User: The target is a bacterial SnoaL-like domain-containing protein: MTERSEASVETLKAITAAFNAHDLDAIMEFFAEDCSLDMPRGPEPWGQRLTGKDAVRAGLATRFAGLPDVHYGEDRHWVSGDLGVSEWLLTGTRADGEKVCVRGCDHWEFRGGEVIRKDSYWKIVEPAT
The starting antibody Fv, numbered sequentially along each chain, is: VH: QVQLQESGPGLVKPSETLSLTCTVSGFFDPLELSHWVRQAPGKGLEWLGVILLEDNASYNTPFTSRLTISVDTSKNQFSLKLSSVTAADTAVYYCARGEAFALDHWGQGTLVTVSS VL: EIVLTQSPDFQSVTPKEKVTITCRASQSVKDYLHWYQQKPDQSPKLLIKHASTLQSGIPSRFSGSGSGTDFTLTINSLEAEDAATYYCQQDYIMPLTFGQGTKLEIK

Backbone model:
Amino acid sequence: MTERSEASVETLKAITAAFNAHDLDAIMEFFAEDCSLDMPRGPEPWGQRLTGKDAVRAGLATRFAGLPDVHYGEDRHWVSGDLGVSEWLLTGTRADGEKVCVRGCDHWEFRGGEVIRKDSYWKIVEPAT
Amino acid sequence: QVQLQESGPGLVKPSETLSLTCTVSGFFDPLELSHWVRQAPGKGLEWLGVILLEDNASYNTPFTSRLTISVDTSKNQFSLKLSSVTAADTAVYYCARGEAFALDHWGQGTLVTVSS
Amino acid sequence: EIVLTQSPDFQSVTPKEKVTITCRASQSVKDYLHWYQQKPDQSPKLLIKHASTLQSGIPSRFSGSGSGTDFTLTINSLEAEDAATYYCQQDYIMPLTFGQGTKLEIK
């Protein structure tokens, strides 16, 4: 088992690459067993919180199934200690053919080189016409 | 102490839209995902879909063009709409919730018959 | 999509006997396989999560084993109340799929 490095821009780029490959196994190797994911939408001020590796994996699986061509492009990353931020442009196509194009960001929290929290935010895109 | 209850019409005419609501009473665990599953008479279980967020639902492949799952958090409800139904859509429809995709909590089921 | 094939489809069983039901996946699902019991006219009930983790409130006569493609549900000393249809389900790869079911009846 390769030893994970501390939080770094390199790590955040590797995570983004795994997301763009839709490789759930590779993604979850970055996460701690007690991780959490705050989805960008939900009934609470923080959206919908998924707790534990199994729930986080299921949430991501649902994202990839609902947007099978989802891609996180134009990504930029910053790290300070055990905290990180990734900004990106998310693109994808829904089952009904509707295109999704939205800027967003993730706030990352690490512990011992593993992700313990991913907190996701999307811009709200209003119809122009 | 969580209870799920399906509600909606038990009879739907062919080509119309089947519409069901699942009401969650007791503790609405925000850590659980919401699913719909159906079972044709004498047949096995068929997963229909799951909802994370209003714009982030996933549907089983045969249903992607006909199925919409939605949630109304203000009422602790989630709903299913299945358009263009045929006799093949006659089934008991279950709502279910659970941590990830292991379905811990099930409604009692509601039979929907598609008949002229 | 992952196909789950259960064996047998149907079995007539005698109380207190050991019963074994198998589930074979068309490709590896690791340990992302769950077992459900559905008694006549009732909703399914989760018995076992992640191949082998017995759920709270389920009698200890139920056990599960396996990983990858081959899984087994065992009832060590069958009770009359165990007459039901049993389903395996995987969630390793979307969409979620169920096995076709195994119906147990009491002789």
């Amino acid at each position: 088992m390769t030893e994970r490095s501390e939080a770094s821009v390199e790590t955040l780029k590797a995570i983004t690459a795994a997301f763009n490959a839709h490789d759930l196994d590779a993604i979850m190797e970055f996460f701690a067993e007690d991780c959490s994911l705050d989805m960008p939408r939900g009934p609470e001020p923080w959206g919908q919180r998924l707790t534990g590796k199994d729930a986080v994996r299921a949430g991501l699986a649902t994202r990839f199934a609902g947007l099978p061509d989802v891609h996180y492009g134009e990504d930029r990353h910053w790290v300070s200690g055990d905290l990180g931020v990734s900004e990106w442009l998310l693109t994808g196509t829904r089952a009904d053919g509707e295109k999704v194009c939205v800027r967003g960001c993730d706030h990352w929290e690490f512990r011992g080189g593993e992700v313990i929290r991913k907190d996701s935010y999307w811009k709200i895109v209003e119809p122009a016409t | 102490q969580v209870q799920l209850q399906e509600s909606g019409p038990g009879l739907v005419k062919p080509s119309e839209t089947l519409s069901l609501t699942c009401t969650v009473s007791g503790f609405f665990d925000p850590l659980e995902l919401s699913h719909w599953v159906r079972q044709a008479p004498g047949k096995g279980l068929e997963w229909l879909g799951v909802i994370l967020l209003e714009d982030n639902a996933s549907y089983n492949t045969p249903f992607t063009s006909r199925l919409t799952i939605s949630v109304d958090t203000s009422k602790n409800q989630f709903s299913l709409k299945l358009s263009s139904v045929t006799a093949a859509d006659t089934a008991v429809y279950y709502c279910a919730r659970g941590e990830a995709f292991a379905l811990d909590h099930w409604g009692q089921g509601t039979l929907v018959t598609v008949s002229s | 999509e992952i196909v789950l094939t259960q064996s047998p489809d149907f079995q007539s069983v005698t109380p207190k006997e050991k019963v074994t039901i198998t589930c074979r996946a068309s490709q590896s699902v690791k340990d992302y396989l769950h077992w459900y019991q559905q008694k006549p006219d009732q909703s399914p009930k989760l018995l076992i999560k992640h191949a082998s983790t017995l759920q709270s409130g389920i009698p200890s006569r139920f056990s599960g084993s396996g990983s990858g493609t081959d899984f087994t549900l065992t009832i060590n000393s069958l009770e009359a109340e165990d007459a039901a249809t049993y389903y395996c389900q995987q969630d390793y790869i979307m969409p979620l799929t169920f096995g076709q079911g195994t119906k147990l009846e009491i002789k």

Expert: Every structure and binding outcome here comes from computation, not from experiment.

User: What does heavy-chain L53N do?

Expert: It is predicted to bind far worse. In CDR-H2, the leucine rests against target R41 and Q48. Asparagine may lack the nonpolar surface for this, but the candidate cannot be placed reliably, so its contacts are unknown. The starting design remains the baseline.

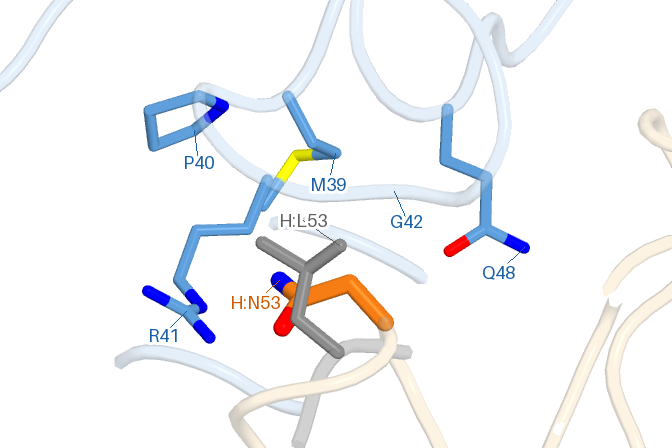
Heavy-chain L53N is overlaid on the earlier pose, with the old side chain gray, the new one orange and target residues, including R41 and Q48, blue. The close-ups each come from a single predicted structure, whose polar contacts are dashed; the discussion ignores those that don't recur across predictions.

User: What about heavy-chain F101I?

Expert: Predicted binding is about the same. This CDR-H3 phenylalanine lies against target helix residues A58 and A61, whereas isoleucine only grazes target D54. The ring's contacts seem dispensable, but the replacement offers no gain and is not kept.

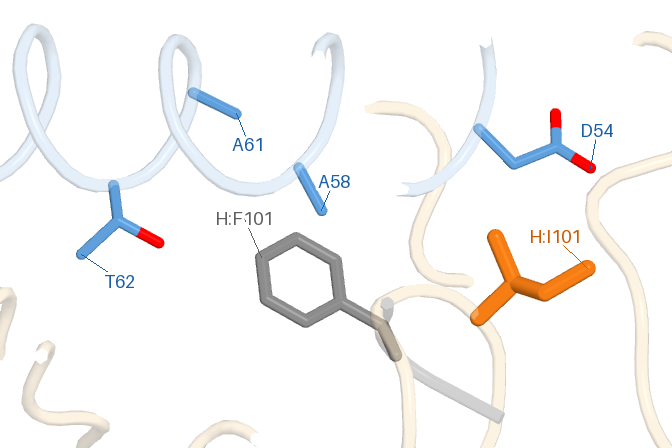
Heavy-chain F101I is shown with target D54, A58 and A61.

User: How does heavy-chain L53Y fare?

Expert: It is expected to enhance affinity greatly. Where leucine meets target R41 and Q48, tyrosine lies along the target loop of R41, G42 and P43. A flat ring plausibly suits this surface, since glycine leaves the backbone accessible and arginine and proline both pair well with aromatics. This candidate becomes the baseline.

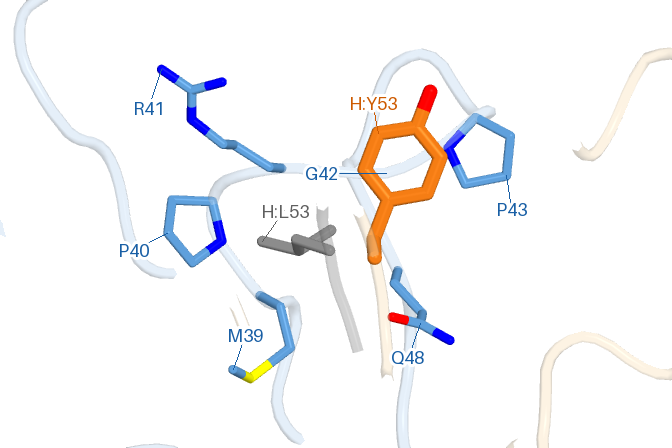
Heavy-chain L53Y appears beside target R41, G42, P43 and Q48.

User: And heavy-chain L33F?

Expert: This candidate is predicted to bind better. The CDR-H1 leucine scarcely reaches target L50 and A58, while phenylalanine settles against both and against G59. Heavy-chain N56 also gains contact with target T62. The larger hydrophobic side chain probably fills space between the target's strand and helix, and it is carried forward.

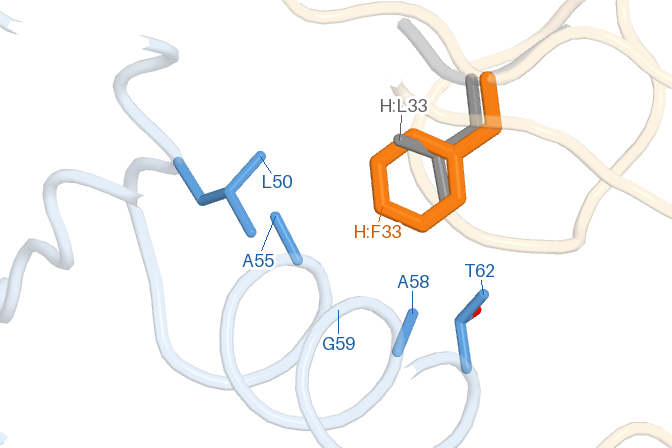
Target L50, A58 and G59 are drawn around heavy-chain L33F.

User: What happens with heavy-chain V50L?

Expert: Affinity is expected to fall. Either side chain at this CDR-H2 position only brushes target T62, but the neighbors change: heavy-chain L52 loses target T62, and heavy-chain N56 loses its packing and hydrogen bond with target R63. The extra bulk may displace the loop, so valine stays.

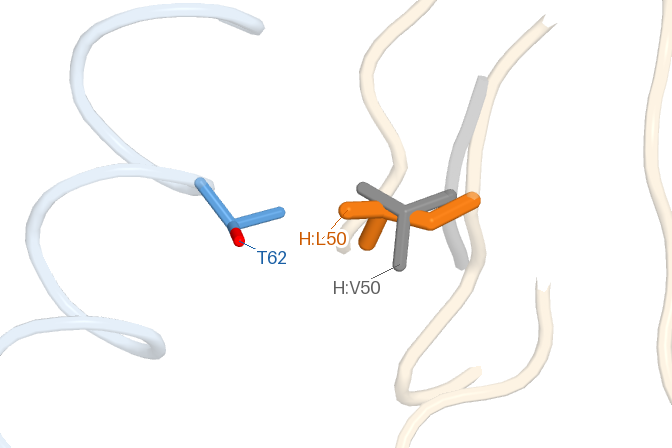
Heavy-chain V50L is shown near target T62.

User: How about heavy-chain N56G?

Expert: It is predicted to bind worse. The CDR-H2 asparagine sits against target T62 and R63 and hydrogen-bonds to the R63 backbone, while glycine retains only a faint touch on T62. Heavy-chain L52, D55 and S58 lose contacts too. Removing the side chain probably loosens the loop, and the baseline stands.

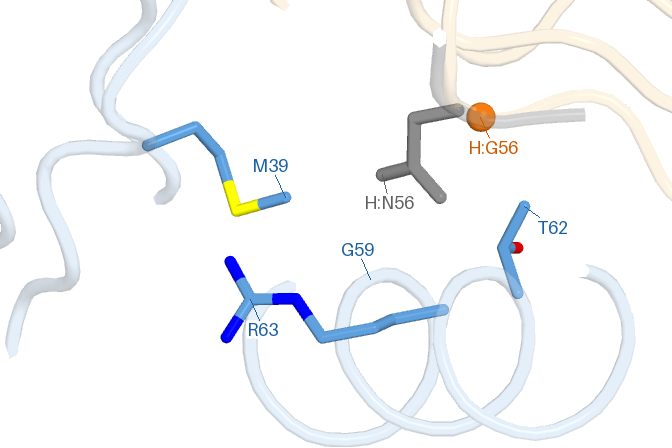
Heavy-chain N56G appears with target T62 and R63.

User: What does heavy-chain L31N change?

Expert: This replacement is expected to enhance affinity. Leucine in CDR-H1 merely skims target R49 and T51, whereas asparagine hydrogen-bonds to the T51 backbone. A small amide seems to suit the exposed polar groups of this strand. It joins heavy-chain Y53 and F33 in the baseline.

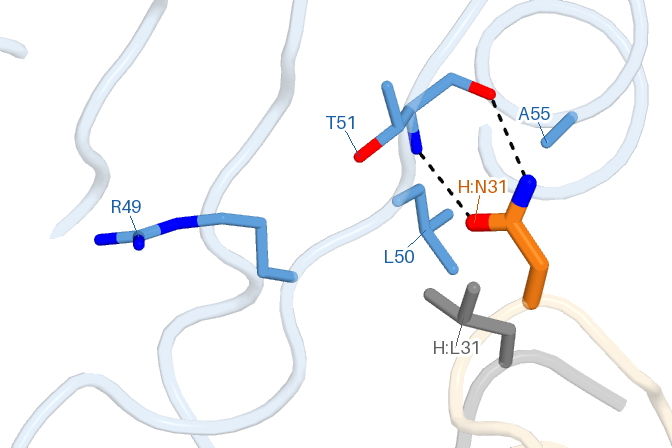
Heavy-chain L31N is drawn beside target R49, L50 and T51.

User: And light-chain Y32Q?

Expert: Expected affinity hardly moves. The CDR-L1 tyrosine leans on target R57, which glutamine only grazes, while heavy-chain L52 gains contact with target L50. Either the ring contributes little or the changes offset each other. Tyrosine stays.

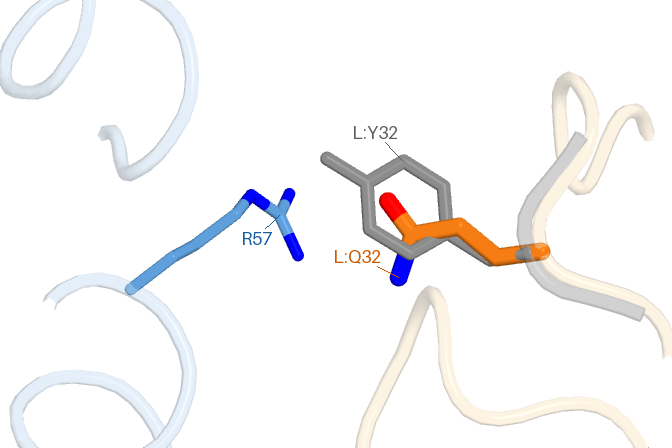
Light-chain Y32Q is shown with target R57.

User: What about light-chain Y32I?

Expert: It is also predicted to bind about as well as the baseline, and is not adopted. Isoleucine gives up most of the contact with target R57. Heavy-chain Y59 picks up target A95, and heavy-chain F101 loses target A61. With polar and aliphatic replacements both tolerated, the ring looks nonessential.

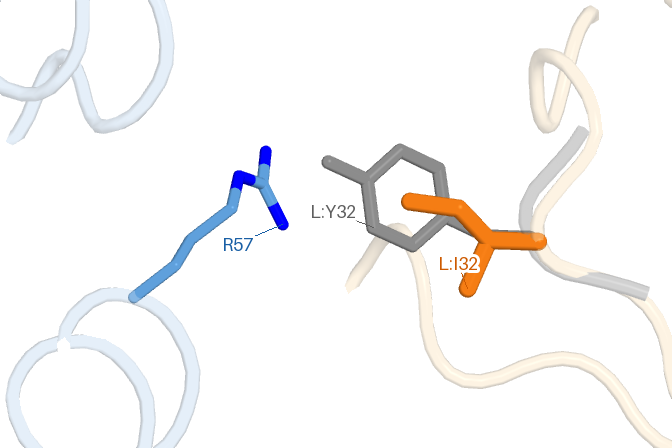
Target R57 is drawn next to light-chain Y32I.

User: How does heavy-chain E54G compare?

Expert: Predicted binding is essentially unchanged. CDR-H2 loses a salt bridge to target R41, and heavy-chain D55 and N56 lose hydrogen bonds to target R63. Meanwhile, heavy-chain P30 gains target P43, and heavy-chain N31 shifts its hydrogen bond from the backbone of target T51 to that of R49, also nestling against it. These gains may compensate, and glutamate is retained.

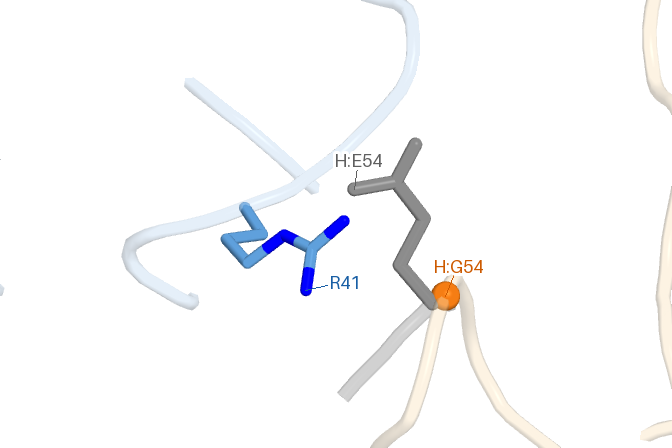
Heavy-chain E54G appears beside target R41.

User: What happens with heavy-chain N31F?

Expert: It is expected to reduce affinity. Phenylalanine lies against target R49 but cannot make asparagine's hydrogen bond to the T51 backbone. Heavy-chain L52 moves from target T62 to Q48 and L50, and heavy-chain S58 loses target T62 and A65. The new contacts apparently fail to repay these losses, so asparagine stays.

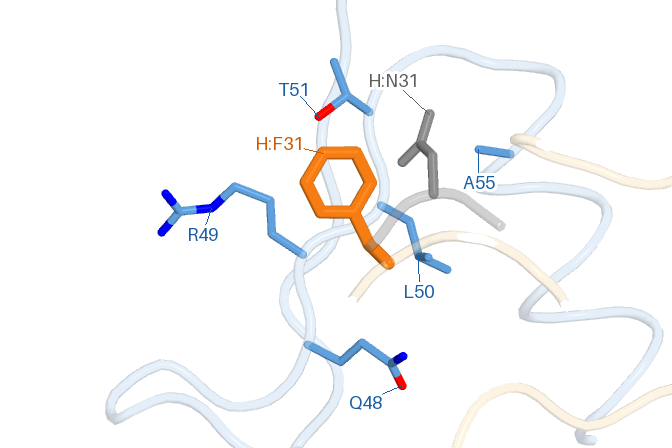
Heavy-chain N31F is shown with target Q48, R49, L50 and T51.

User: And heavy-chain Y53W?

Expert: The prediction is about level with the baseline. Tryptophan covers target R41, G42 and P43 as tyrosine does, adding packing and a hydrogen bond with Q48. Heavy-chain D55 gains target R41, while framework residue heavy-chain T73 loses target P43. Either ring seems to supply what this loop needs, and tyrosine is kept.

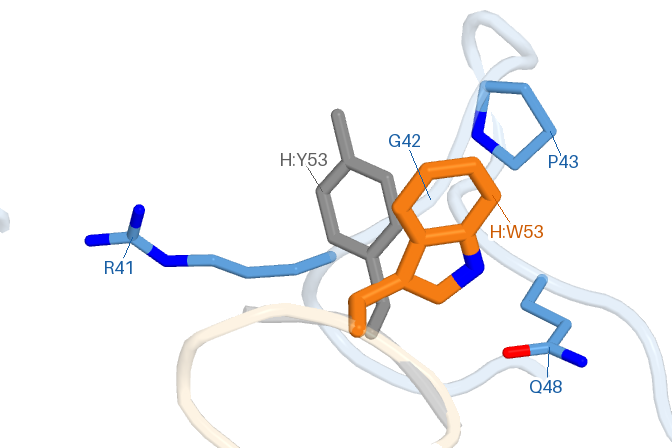
Target R41, G42, P43 and Q48 are drawn with heavy-chain Y53W.

User: What does heavy-chain N56K do?

Expert: This candidate is predicted to bind worse. Lysine abandons asparagine's contacts with target T62 and R63 and lies against target R94, bringing two positive charges together. Heavy-chain D55 loses its backbone hydrogen bond to target R63, though heavy-chain A100 gains target D54. Repulsion and the lost helix contacts probably both matter. The baseline holds.

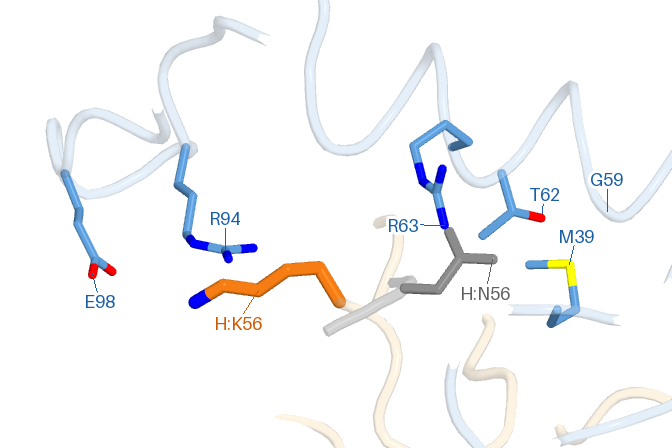
Heavy-chain N56K appears with target T62, R63 and R94.

User: How about heavy-chain P30M?

Expert: No real change in affinity is expected. The backbone of this CDR-H1 position hydrogen-bonds to target Q48 with either residue. Methionine adds packing against target P43 and Q48, and the contacts do not explain why that brings no benefit. Proline remains.

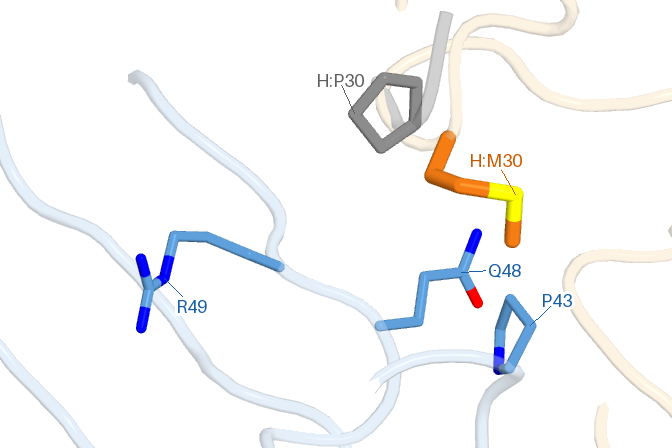
Heavy-chain P30M is shown near target P43 and Q48.

User: How does heavy-chain N56L fare?

Expert: It is predicted to bind about equally well. Leucine still rests on target T62 and R63, without the hydrogen bond. Heavy-chain Y53 trades target G42 and P43 for M39 and a hydrogen bond to R63, and heavy-chain S58 loses target T62. The retained packing, perhaps helped by that new bond, seems sufficient. The baseline is unchanged.

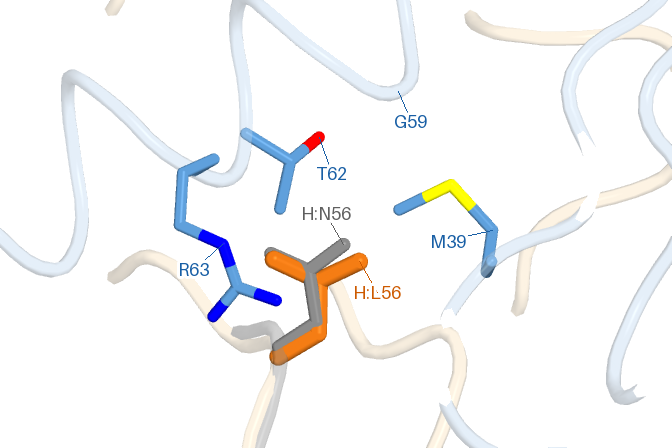
Heavy-chain N56L is drawn with target M39, T62 and R63.

User: And heavy-chain N56D?

Expert: Expected affinity stays about the same. Aspartate exchanges asparagine's packing and hydrogen bond for a salt bridge with target R63, while heavy-chain D55 loses its backbone hydrogen bond to that residue. The trade appears even, so asparagine stays.

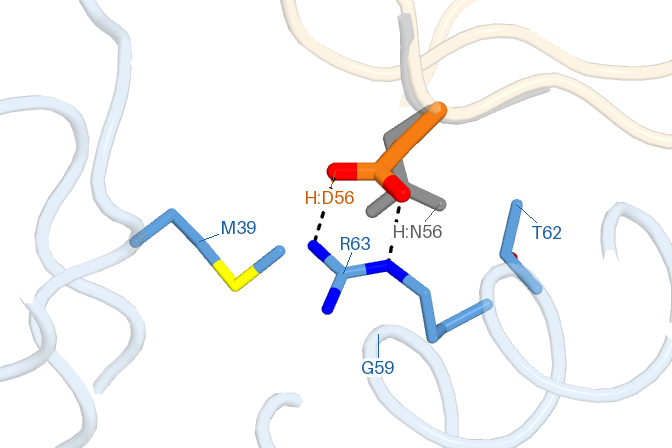
Heavy-chain N56D appears beside target T62 and R63.

User: Which candidate ranks highest overall, and what does this target want from a binder?

Expert: The baseline carrying heavy-chain L31N, L33F and L53Y ranks highest and is predicted to bind far better than the start, with a confidently modelled interface. Its sequence is: VH: QVQLQESGPGLVKPSETLSLTCTVSGFFDPNEFSHWVRQAPGKGLEWLGVILYEDNASYNTPFTSRLTISVDTSKNQFSLKLSSVTAADTAVYYCARGEAFALDHWGQGTLVTVSS VL: EIVLTQSPDFQSVTPKEKVTITCRASQSVKDYLHWYQQKPDQSPKLLIKHASTLQSGIPSRFSGSGSGTDFTLTINSLEAEDAATYYCQQDYIMPLTFGQGTKLEIK

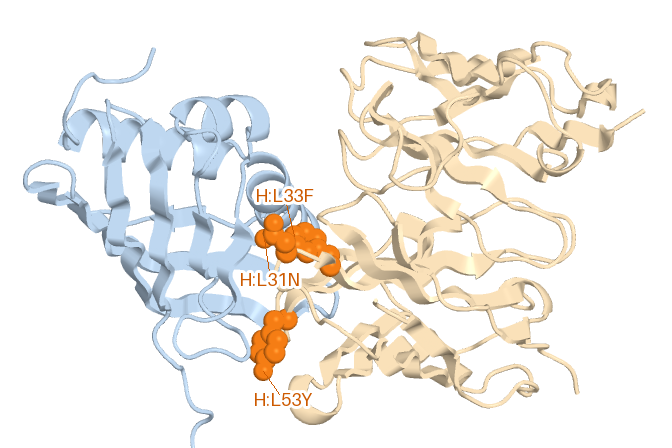
The whole final complex shows the target in pale blue, the binder in pale orange and the side chains that differ from the start as orange spheres.

The predictions favor an aromatic ring at heavy-chain 53, against the target's R41 to P43 loop, where tyrosine gives the largest gain and tryptophan does about as well. They also favor phenylalanine at heavy-chain 33, against target L50, A58 and G59, and asparagine at heavy-chain 31, bonding to the target's strand backbone. Heavy-chain 56 appears to need a side chain that engages target R63, whether asparagine, leucine or aspartate.

Heavy-chain 30, 54 and 101 and light-chain 32 tolerate the replacements tried. Light-chain K30 and Y92 contact target D25, but their importance is untested. The predictions argue against asparagine at heavy-chain 53, phenylalanine at heavy-chain 31, the added bulk of leucine at heavy-chain 50, and glycine or positively charged lysine at heavy-chain 56.